The binder covers a patch of short strands and loops on its target, a TIGR02594 family protein from an uncultured Caudovirales phage. The patch mixes hydrophobic side chains with exposed backbone and a few charged groups. An 88-residue minibinder meets it with two helices and a loop.

Target sequence: MKPQQTHLPNTPELMIQVALGEVGYVEGPKDNETKYGAFTKHNFQPWCGSFLMWCAKKAGVTIPNVVSVIDGMEAFKQLDRLREKPRVGDLAFFNFTKGPIPQHVGLVVEVNQAGVITCVEGNTSSKNQANGGQVEKKPRPTLFVLAYGRPKYTKPATEKVASDANN

Starting binder: DDDEDDENMTEDDREFQRRMKKFKNENLDENAKTVEGQIAVLTKLLMIYKEMKENPGDYSKEMFKIFFRFLKKILKVMKKFLEELAKQ

The predicted pose of the binder on its target:
Amino acid sequence: MKPQQTHLPNTPELMIQVALGEVGYVEGPKDNETKYGAFTKHNFQPWCGSFLMWCAKKAGVTIPNVVSVIDGMEAFKQLDRLREKPRVGDLAFFNFTKGPIPQHVGLVVEVNQAGVITCVEGNTSSKNQANGGQVEKKPRPTLFVLAYGRPKYTKPATEKVASDANN
Amino acid sequence: DDDEDDENMTEDDREFQRRMKKFKNENLDENAKTVEGQIAVLTKLLMIYKEMKENPGDYSKEMFKIFFRFLKKILKVMKKFLEELAKQ
Repeated sequence: MKPQQTHLPNTPELMIQVALGEVGYVEGPKDNETKYGAFTKHNFQPWCGSFLMWCAKKAGVTIPNVVSVIDGMEAFKQLDRLREKPRVGDLAFFNFTKGPIPQHVGLVVEVNQAGVITCVEGNTSSKNQANGGQVEKKPRPTLFVLAYGRPKYTKPATEKVASDANN
Repeated sequence: DDDEDDENMTEDDREFQRRMKKFKNENLDENAKTVEGQIAVLTKLLMIYKEMKENPGDYSKEMFKIFFRFLKKILKVMKKFLEELAKQ
């Protein structure tokens, strides 16, 4: 049995733990009605950015306001925090080839092999179309990522439990 | 063929074609000459297709046509590399 671990605030580990804990959340009962939108005061509208604002608050992570995906990516750019290659804990800004601007945002929780990342995302729906958007963990090809917004995480100084650098 | 322009293509379709062309060029280098590299390329192609198939309202019919055109080209090149590996 592995021991239970607590992650420090403002770390990719805690941000990811918070986001994974929300997997399975479904909007409703009204369209785009979520606790995440309520938190950001932008309820009843697309909520992929509000989800990440909520996660960041819970994890003690300072990020620009990403409720607007367009403004959020621009804010990361102005901070010189956009990157071309993925890292665990990044915010992936997606463009699904509809216009030149980002359309969706997710949290990178795993960099699988070259060209594939795994994200936790709000307001997405892979196979459950009847209930609207939800929080899902899903693989994504990097073909559709414009850029990675990299929060300025605090690097933990604490010694890890005897397991290798897993997580 | 990589730069094929169809009068039915929107600017979004042309951007998808540019991305598929870049994908092909980046993935058919020395890495695709190994079995491990080819598996990685096939995995990426599968993930691209799954995204498009599972979200069909986000992708035009022309984008699917473009995807399959590039898939066919990539498979042909990868087949050539496998034939060279089999000679070793």

All structures and outcomes here are computed, so each verdict reflects a predicted interface and not a measured affinity. Every candidate makes one or more substitutions in the binder, working from the running best, which at first is the starting design. Substitutions carry forward only when the candidate improves on it.

## Candidate 1: Y59->I

Q: The binder's loop residue Y59 packs against target F96 and F144. If we make Y59->I, do we lose predicted affinity?

A: No, we gain a great deal, and this becomes the running best. I59 only grazes target F96 and T97, but binder N55 now rests on F96 and binder D58 hydrogen-bonds to target Q103. The smaller side chain may let the surrounding loop settle differently.

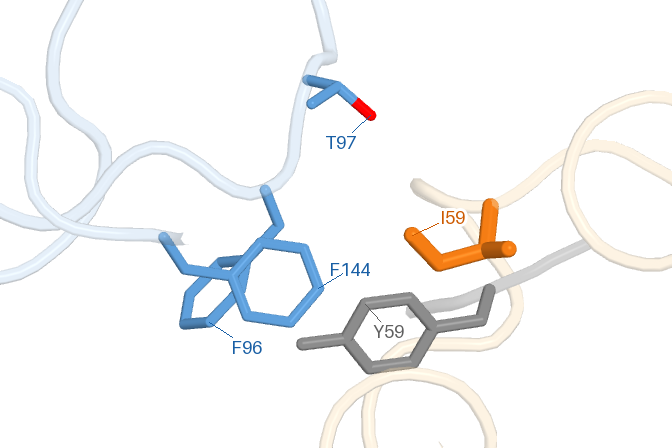
Y59->I near target F96, T97 and F144, with the old side chain gray, the new one orange and the target's residues blue. Throughout, dashed lines are the polar contacts of just the one model drawn; only those that persist from model to model count as bonds in the text.

## Candidate 2: N27->D

Q: N27, in the binder's first helix, has no lasting contact with the target. Which direction does predicted affinity move with N27->D?

A: Downward. D27 makes no lasting contact either, so the contacts do not explain the loss. The added negative charge may be unfavorable here.

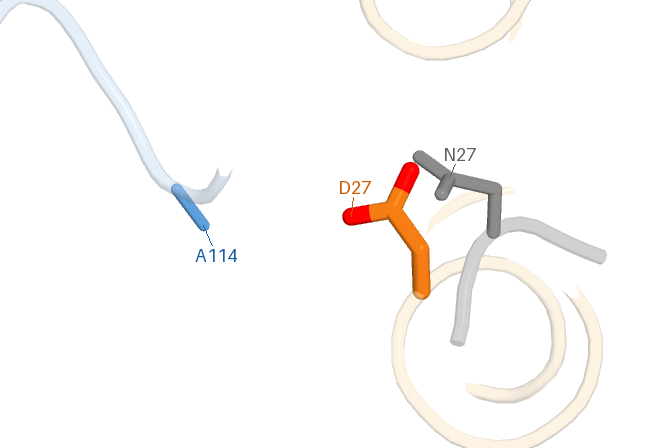
N27->D, shown with target A114.

## Candidate 3: R19->A, K44->N, I59->K

Q: R19, in the first helix, hydrogen-bonds to target N95 and to the backbone of N95 and L143, and lies against T97 and L143. K44, in the second helix, bonds to the backbone of target A114 and touches V116. I59 grazes target F96 and T97. Can the R19->A, K44->N, I59->K variant out-bind the running best in the prediction?

A: No, it falls far short, and the binder shifts. A19 keeps only the L143 contact, N44 bonds to the A114 and G115 backbone while touching V116, and K59 has no steady partner. Losing the arginine's hydrogen bonds is a plausible cause, though the three effects cannot be separated.

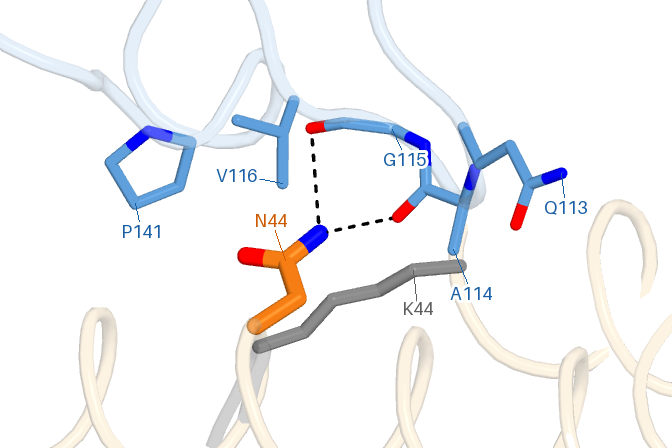
K44->N beside target A114, G115 and V116.

## Candidate 4: R19->W, E51->Q, D58->W

Q: R19 bonds to target N95 and L143. E51, in the second helix, forms a salt bridge with target R140 and touches P141 and F144. Loop residue D58 pairs with target K98, touches F96 and bonds to Q103. If we make R19->W, E51->Q and D58->W, do we lose predicted affinity?

A: Yes, it falls steeply, and the model cannot place the binder with confidence. Three charged contacts give way to neutral side chains, two of them bulky, and any of these changes could be responsible.

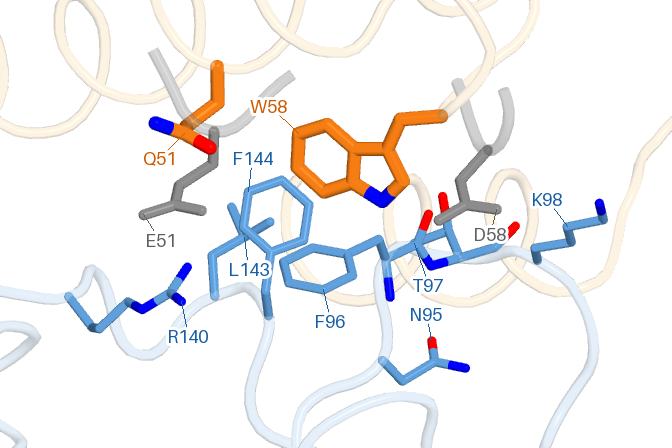
E51->Q and D58->W near target F96, K98 and R140, with the variant laid onto the earlier design's pose.

## Candidate 5: D12->E

Q: D12, in the first helix, lies against target T97 and K98 and hydrogen-bonds to the backbone of G99. Which direction does predicted affinity move with D12->E?

A: Sharply downward. E12 retains only the K98 contact. The charge is the same, so the likely problem is reach: an extra methylene carries the carboxylate past the spot where it can accept the backbone hydrogen bond.

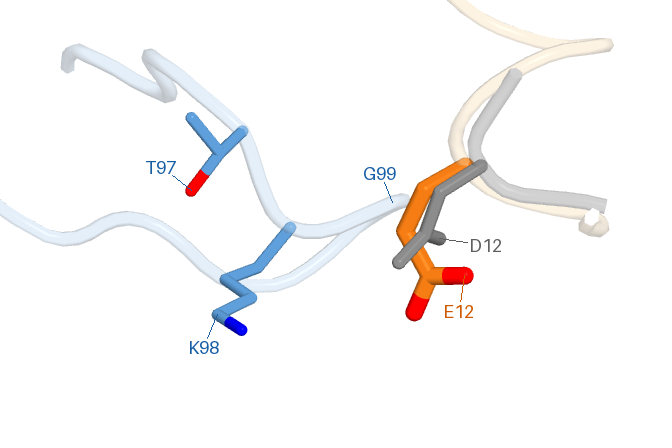
D12->E beside target T97, K98 and G99.

## Candidate 6: D12->Y, R19->L, I48->E

Q: D12 bonds to target G99, and R19 to target N95 and L143. I48, in the second helix, sits against target P141, L143 and F144. Can the D12->Y, R19->L, I48->E variant out-bind the running best in the prediction?

A: No, it falls far short, with no reliable binding arrangement. Two polar anchors are replaced and a charge faces a hydrophobic patch. Each could be costly, but their shares are unknown.

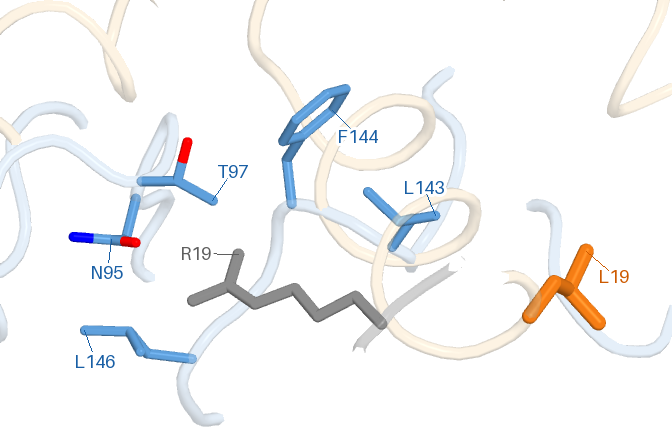
R19->L near target N95, T97 and L143, with the variant laid onto the earlier design's pose.

## Candidate 7: K50->Q

Q: K50, in the second helix, has no steady partner on the target. If we make K50->Q, do we lose predicted affinity?

A: No, it is kept at about the same level, and the running best stands. Q50 also stays clear of the target, which probably explains why the charge matters little.

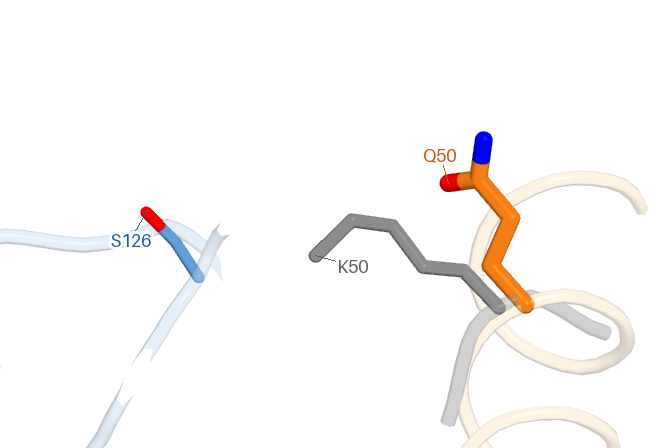
K50->Q, shown with target S126.

## Candidate 8: K44->M, E51->V, E54->D

Q: K44 bonds to target A114 and touches V116, E51 pairs with target R140, and E54, also in the second helix, makes no lasting contact. Which direction does predicted affinity move with K44->M, E51->V and E54->D?

A: Downward. M44 rests on target V116 and P141, V51 rests on F96 and F144, and D54 remains free. The hydrogen bond and salt bridge are gone, and binder F16 leaves target T97 and F144. The new hydrophobic contacts apparently fail to compensate, though no single substitution can be blamed.

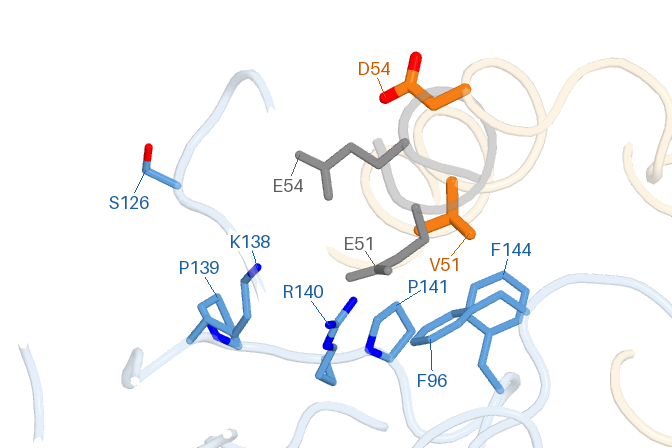
E51->V and E54->D near target F96, R140 and F144.

## Candidate 9: K44->A

Q: K44 hydrogen-bonds to the backbone of target A114 and touches V116. Can the K44->A variant out-bind the running best in the prediction?

A: No, it roughly ties and is not kept. A44 only brushes the target, and the binder shifts: its D12 loses the bond to target G99, while its D13 pairs with K98 and its R19 bonds to the T97 backbone. The lysine seems dispensable, perhaps because new contacts offset the losses.

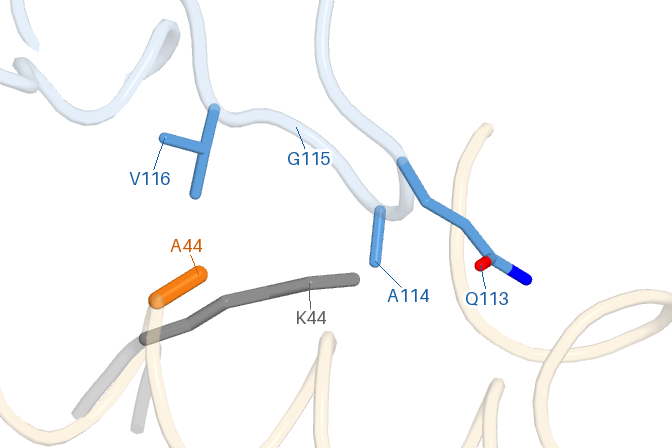
K44->A beside target A114, G115 and V116.

## Candidate 10: R19->K

Q: R19 hydrogen-bonds to target N95 and the backbone of N95 and L143, and packs against T97 and L143. If we make R19->K, do we lose predicted affinity?

A: Yes, it falls heavily. K19 touches only L143, and binder D12 and F16 both lose target T97. Positive charge alone appears insufficient. Arginine's flat guanidinium group can donate hydrogen bonds across a span that lysine's single amine cannot cover.

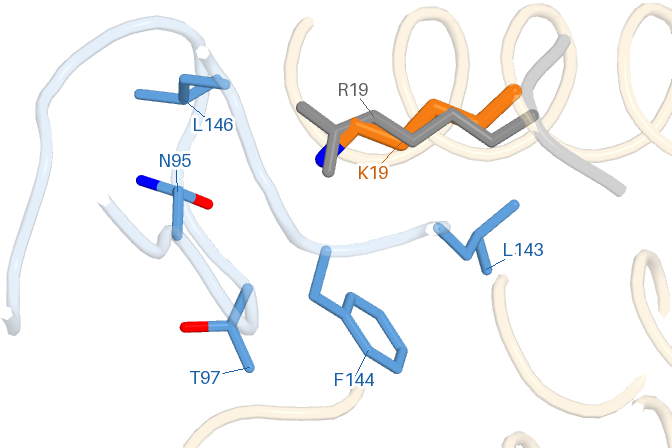
R19->K beside target N95, T97 and L143.

## Candidate 11: F16->I

Q: F16, in the first helix, lies against target T97, L143 and F144. Which direction does predicted affinity move with F16->I?

A: Far downward. The binder adopts a different pose, in which I16 touches only target K98. A short, branched side chain probably cannot fill the space that the broad ring occupies.

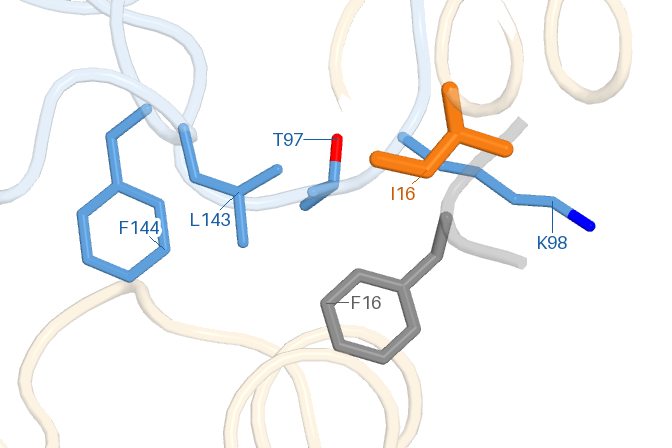
F16->I near target T97, K98, L143 and F144.

## Candidate 12: D12->E, F23->R, I48->L

Q: D12 bonds to target G99. F23, in the first helix, just brushes target L143, and I48 sits against P141, L143 and F144. Can the D12->E, F23->R, I48->L variant out-bind the running best in the prediction?

A: No, it falls far short, and no dependable pose emerges. D12->E is very damaging alone, so we learn little about the other two substitutions.

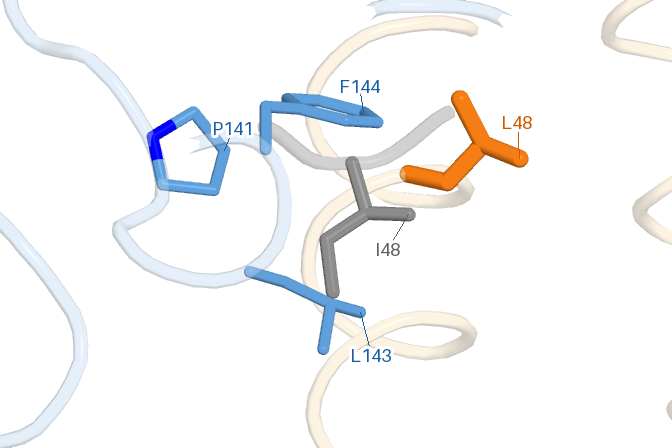
I48->L beside target P141, L143 and F144.

## Candidate 13: D12->E, M47->I, K50->Q

Q: D12 bonds to target G99, and K50 has no steady partner. M47, in the second helix, lies across target V116, P139, R140 and P141. If we make D12->E, M47->I and K50->Q, do we lose predicted affinity?

A: Yes, it drops severely, and the binder's placement is uncertain. K50->Q is neutral alone and D12->E could account for the drop, leaving the effect of M47->I unresolved.

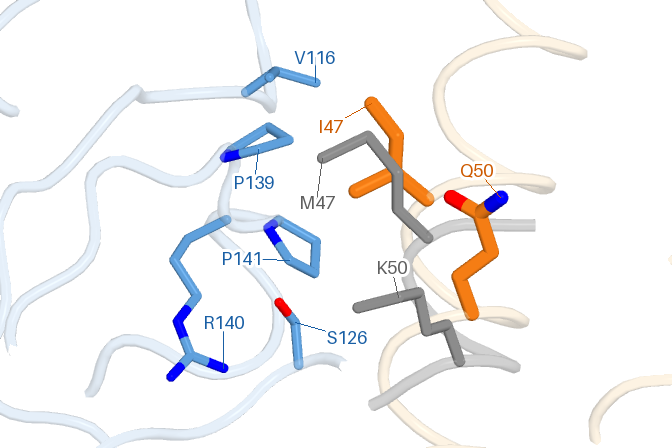
M47->I and K50->Q near target V116, P139, R140 and P141.

## Candidate 14: M47->Q

Q: M47 packs across target V116, P139, R140 and P141. Which direction does predicted affinity move with M47->Q?

A: Downward. Q47 holds only V116, and binder I48 loses target P141. Glutamine is about as long as methionine, but its polar amide is probably a poorer partner for the nonpolar proline rings.

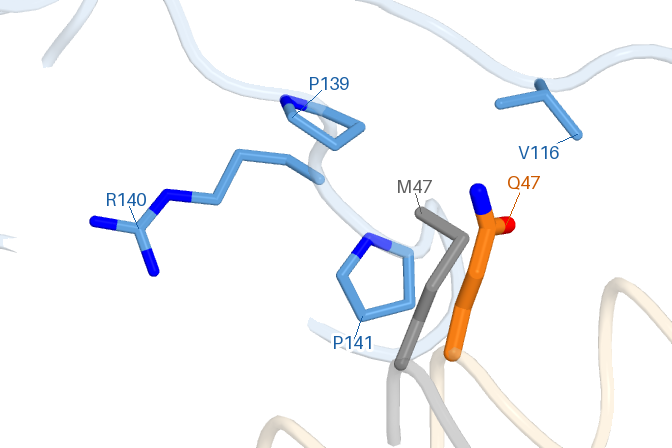
M47->Q beside target V116, P139, R140 and P141.

## Candidate 15: R19->T, M47->L, M52->F

Q: R19 bonds to target N95 and L143, and M47 covers target V116 and P139 through P141. M52, in the second helix, grazes target F144. Can the R19->T, M47->L, M52->F variant out-bind the running best in the prediction?

A: No, it falls far short and has no trustworthy pose. Threonine is likely too short to make the arginine's bonds, which fits every other replacement of R19. The other two substitutions cannot be judged separately.

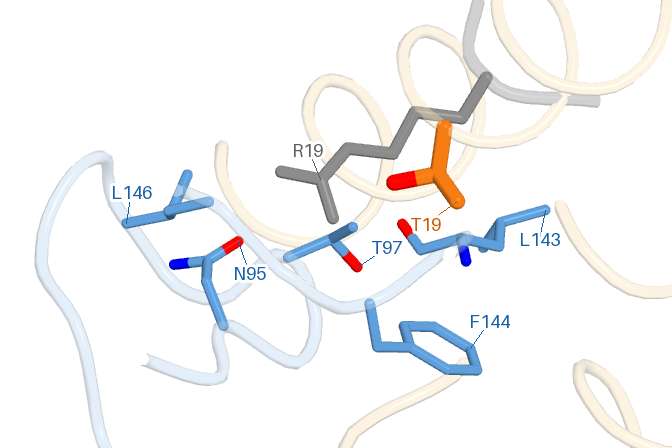
R19->T near target N95, T97 and L143, with the variant laid onto the earlier design's pose.

## Candidate 16: D58->N

Q: D58 forms a salt bridge with target K98, packs against F96 and K98, and hydrogen-bonds to Q103. If we make D58->N, do we lose predicted affinity?

A: No, we gain it, and the new running best carries I59 and N58. Asparagine keeps the packing and the Q103 bond while giving up the salt bridge. The contacts do not explain the gain, though a neutral amide may be easier to shield from water beside F96.

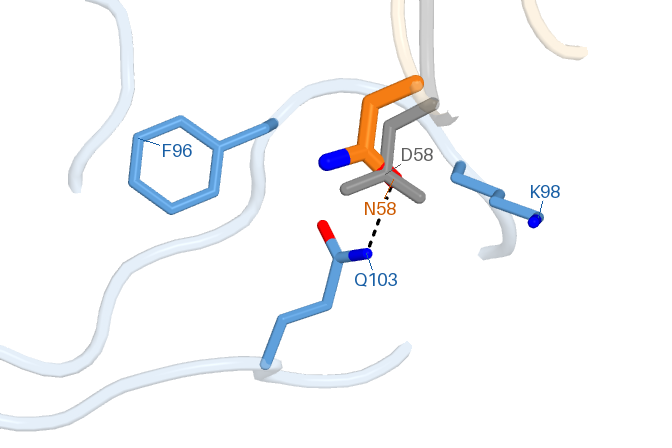
D58->N beside target F96, K98 and Q103.

## Candidate 17: N27->D

Q: With N58 in place, binder N27 still has no lasting target contact. Which direction does predicted affinity move with N27->D on this background?

A: Downward again, this time steeply. D27 has no steady partner, so the contacts still offer no explanation. The repeated loss suggests that a position can matter without a steady contact of its own.

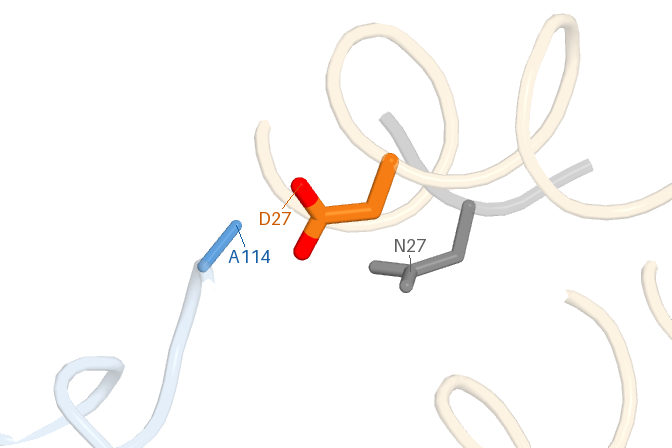
N27->D, shown with target A114.

## Candidate 18: T43->K, K44->S, I59->Y

Q: T43, in the second helix, makes no lasting contact. K44 bonds to the backbone of target A114, and I59 grazes target F96 and T97. Can the T43->K, K44->S, I59->Y variant out-bind the running best in the prediction?

A: Yes, it can, and all three substitutions are kept. K43 stays free, S44 preserves the A114 bond, and Y59 bonds to the backbone of target F96 and packs against F144. Binder M20 gains target L143, and binder N27 now touches A114 and bonds to the G115 backbone.

The short serine may let the first helix approach that loop, but no substitution can take sole credit. Tyrosine's return suggests that the preference at binder position 59 depends on the rest of the design.

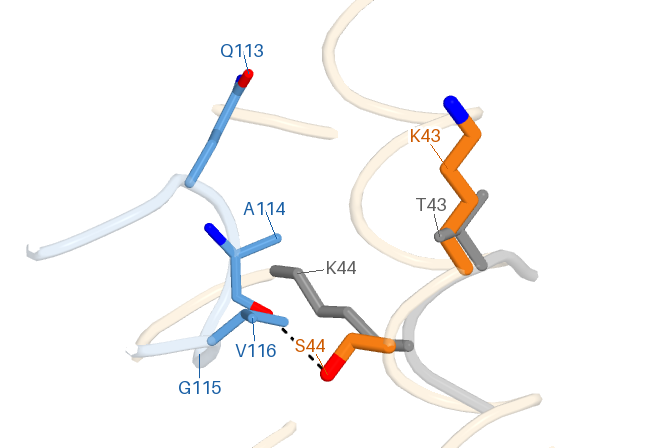
K44->S and T43->K near target Q113, A114, G115 and V116.

## What the target wants

Candidate 18 is the best design overall, with a confidently modelled interface and far better predicted binding than the start. Its net substitutions are T43->K, K44->S and D58->N.

Final binder: DDDEDDENMTEDDREFQRRMKKFKNENLDENAKTVEGQIAVLKSLLMIYKEMKENPGNYSKEMFKIFFRFLKKILKVMKKFLEELAKQ

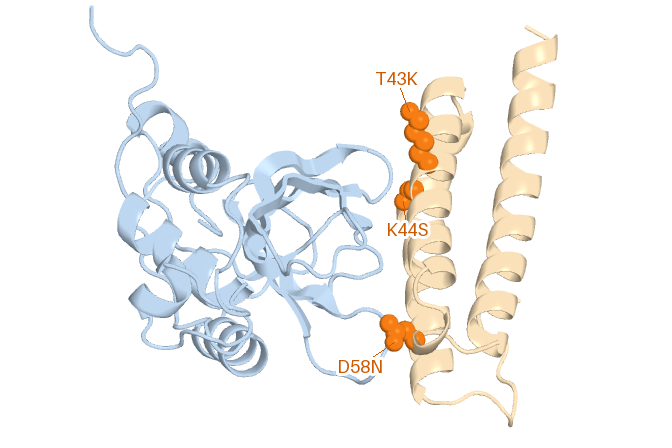
The whole final complex, with the target pale blue, the binder pale orange and the side chains that differ from the start as orange spheres.

On the binder's first helix, the predictions favor a short aspartate at 12 for the backbone of target G99, an aromatic ring at 16 against target L143, and arginine at 19 for target N95. Asparagine is preferred to aspartate at 27, which ends up beside target A114 and G115.

On the second helix, they favor nonpolar methionine at 47 over target V116, P139 and P141. Binder I48 and E51 remain against target F144, although neither is tested alone. Position 44 accepts small side chains, and position 50 tolerates a neutral one. In the binder's loop, asparagine is favored over aspartate at 58, although it has no steady contact in the final model, and either isoleucine or tyrosine can serve at 59 depending on context.

The predictions argue against lengthening D12, replacing R19 even with lysine, trading the F16 ring for a branched chain, placing a negative charge at 27, or making position 47 polar. At positions 12 and 19 especially, they favor the side chain's exact shape over charge alone.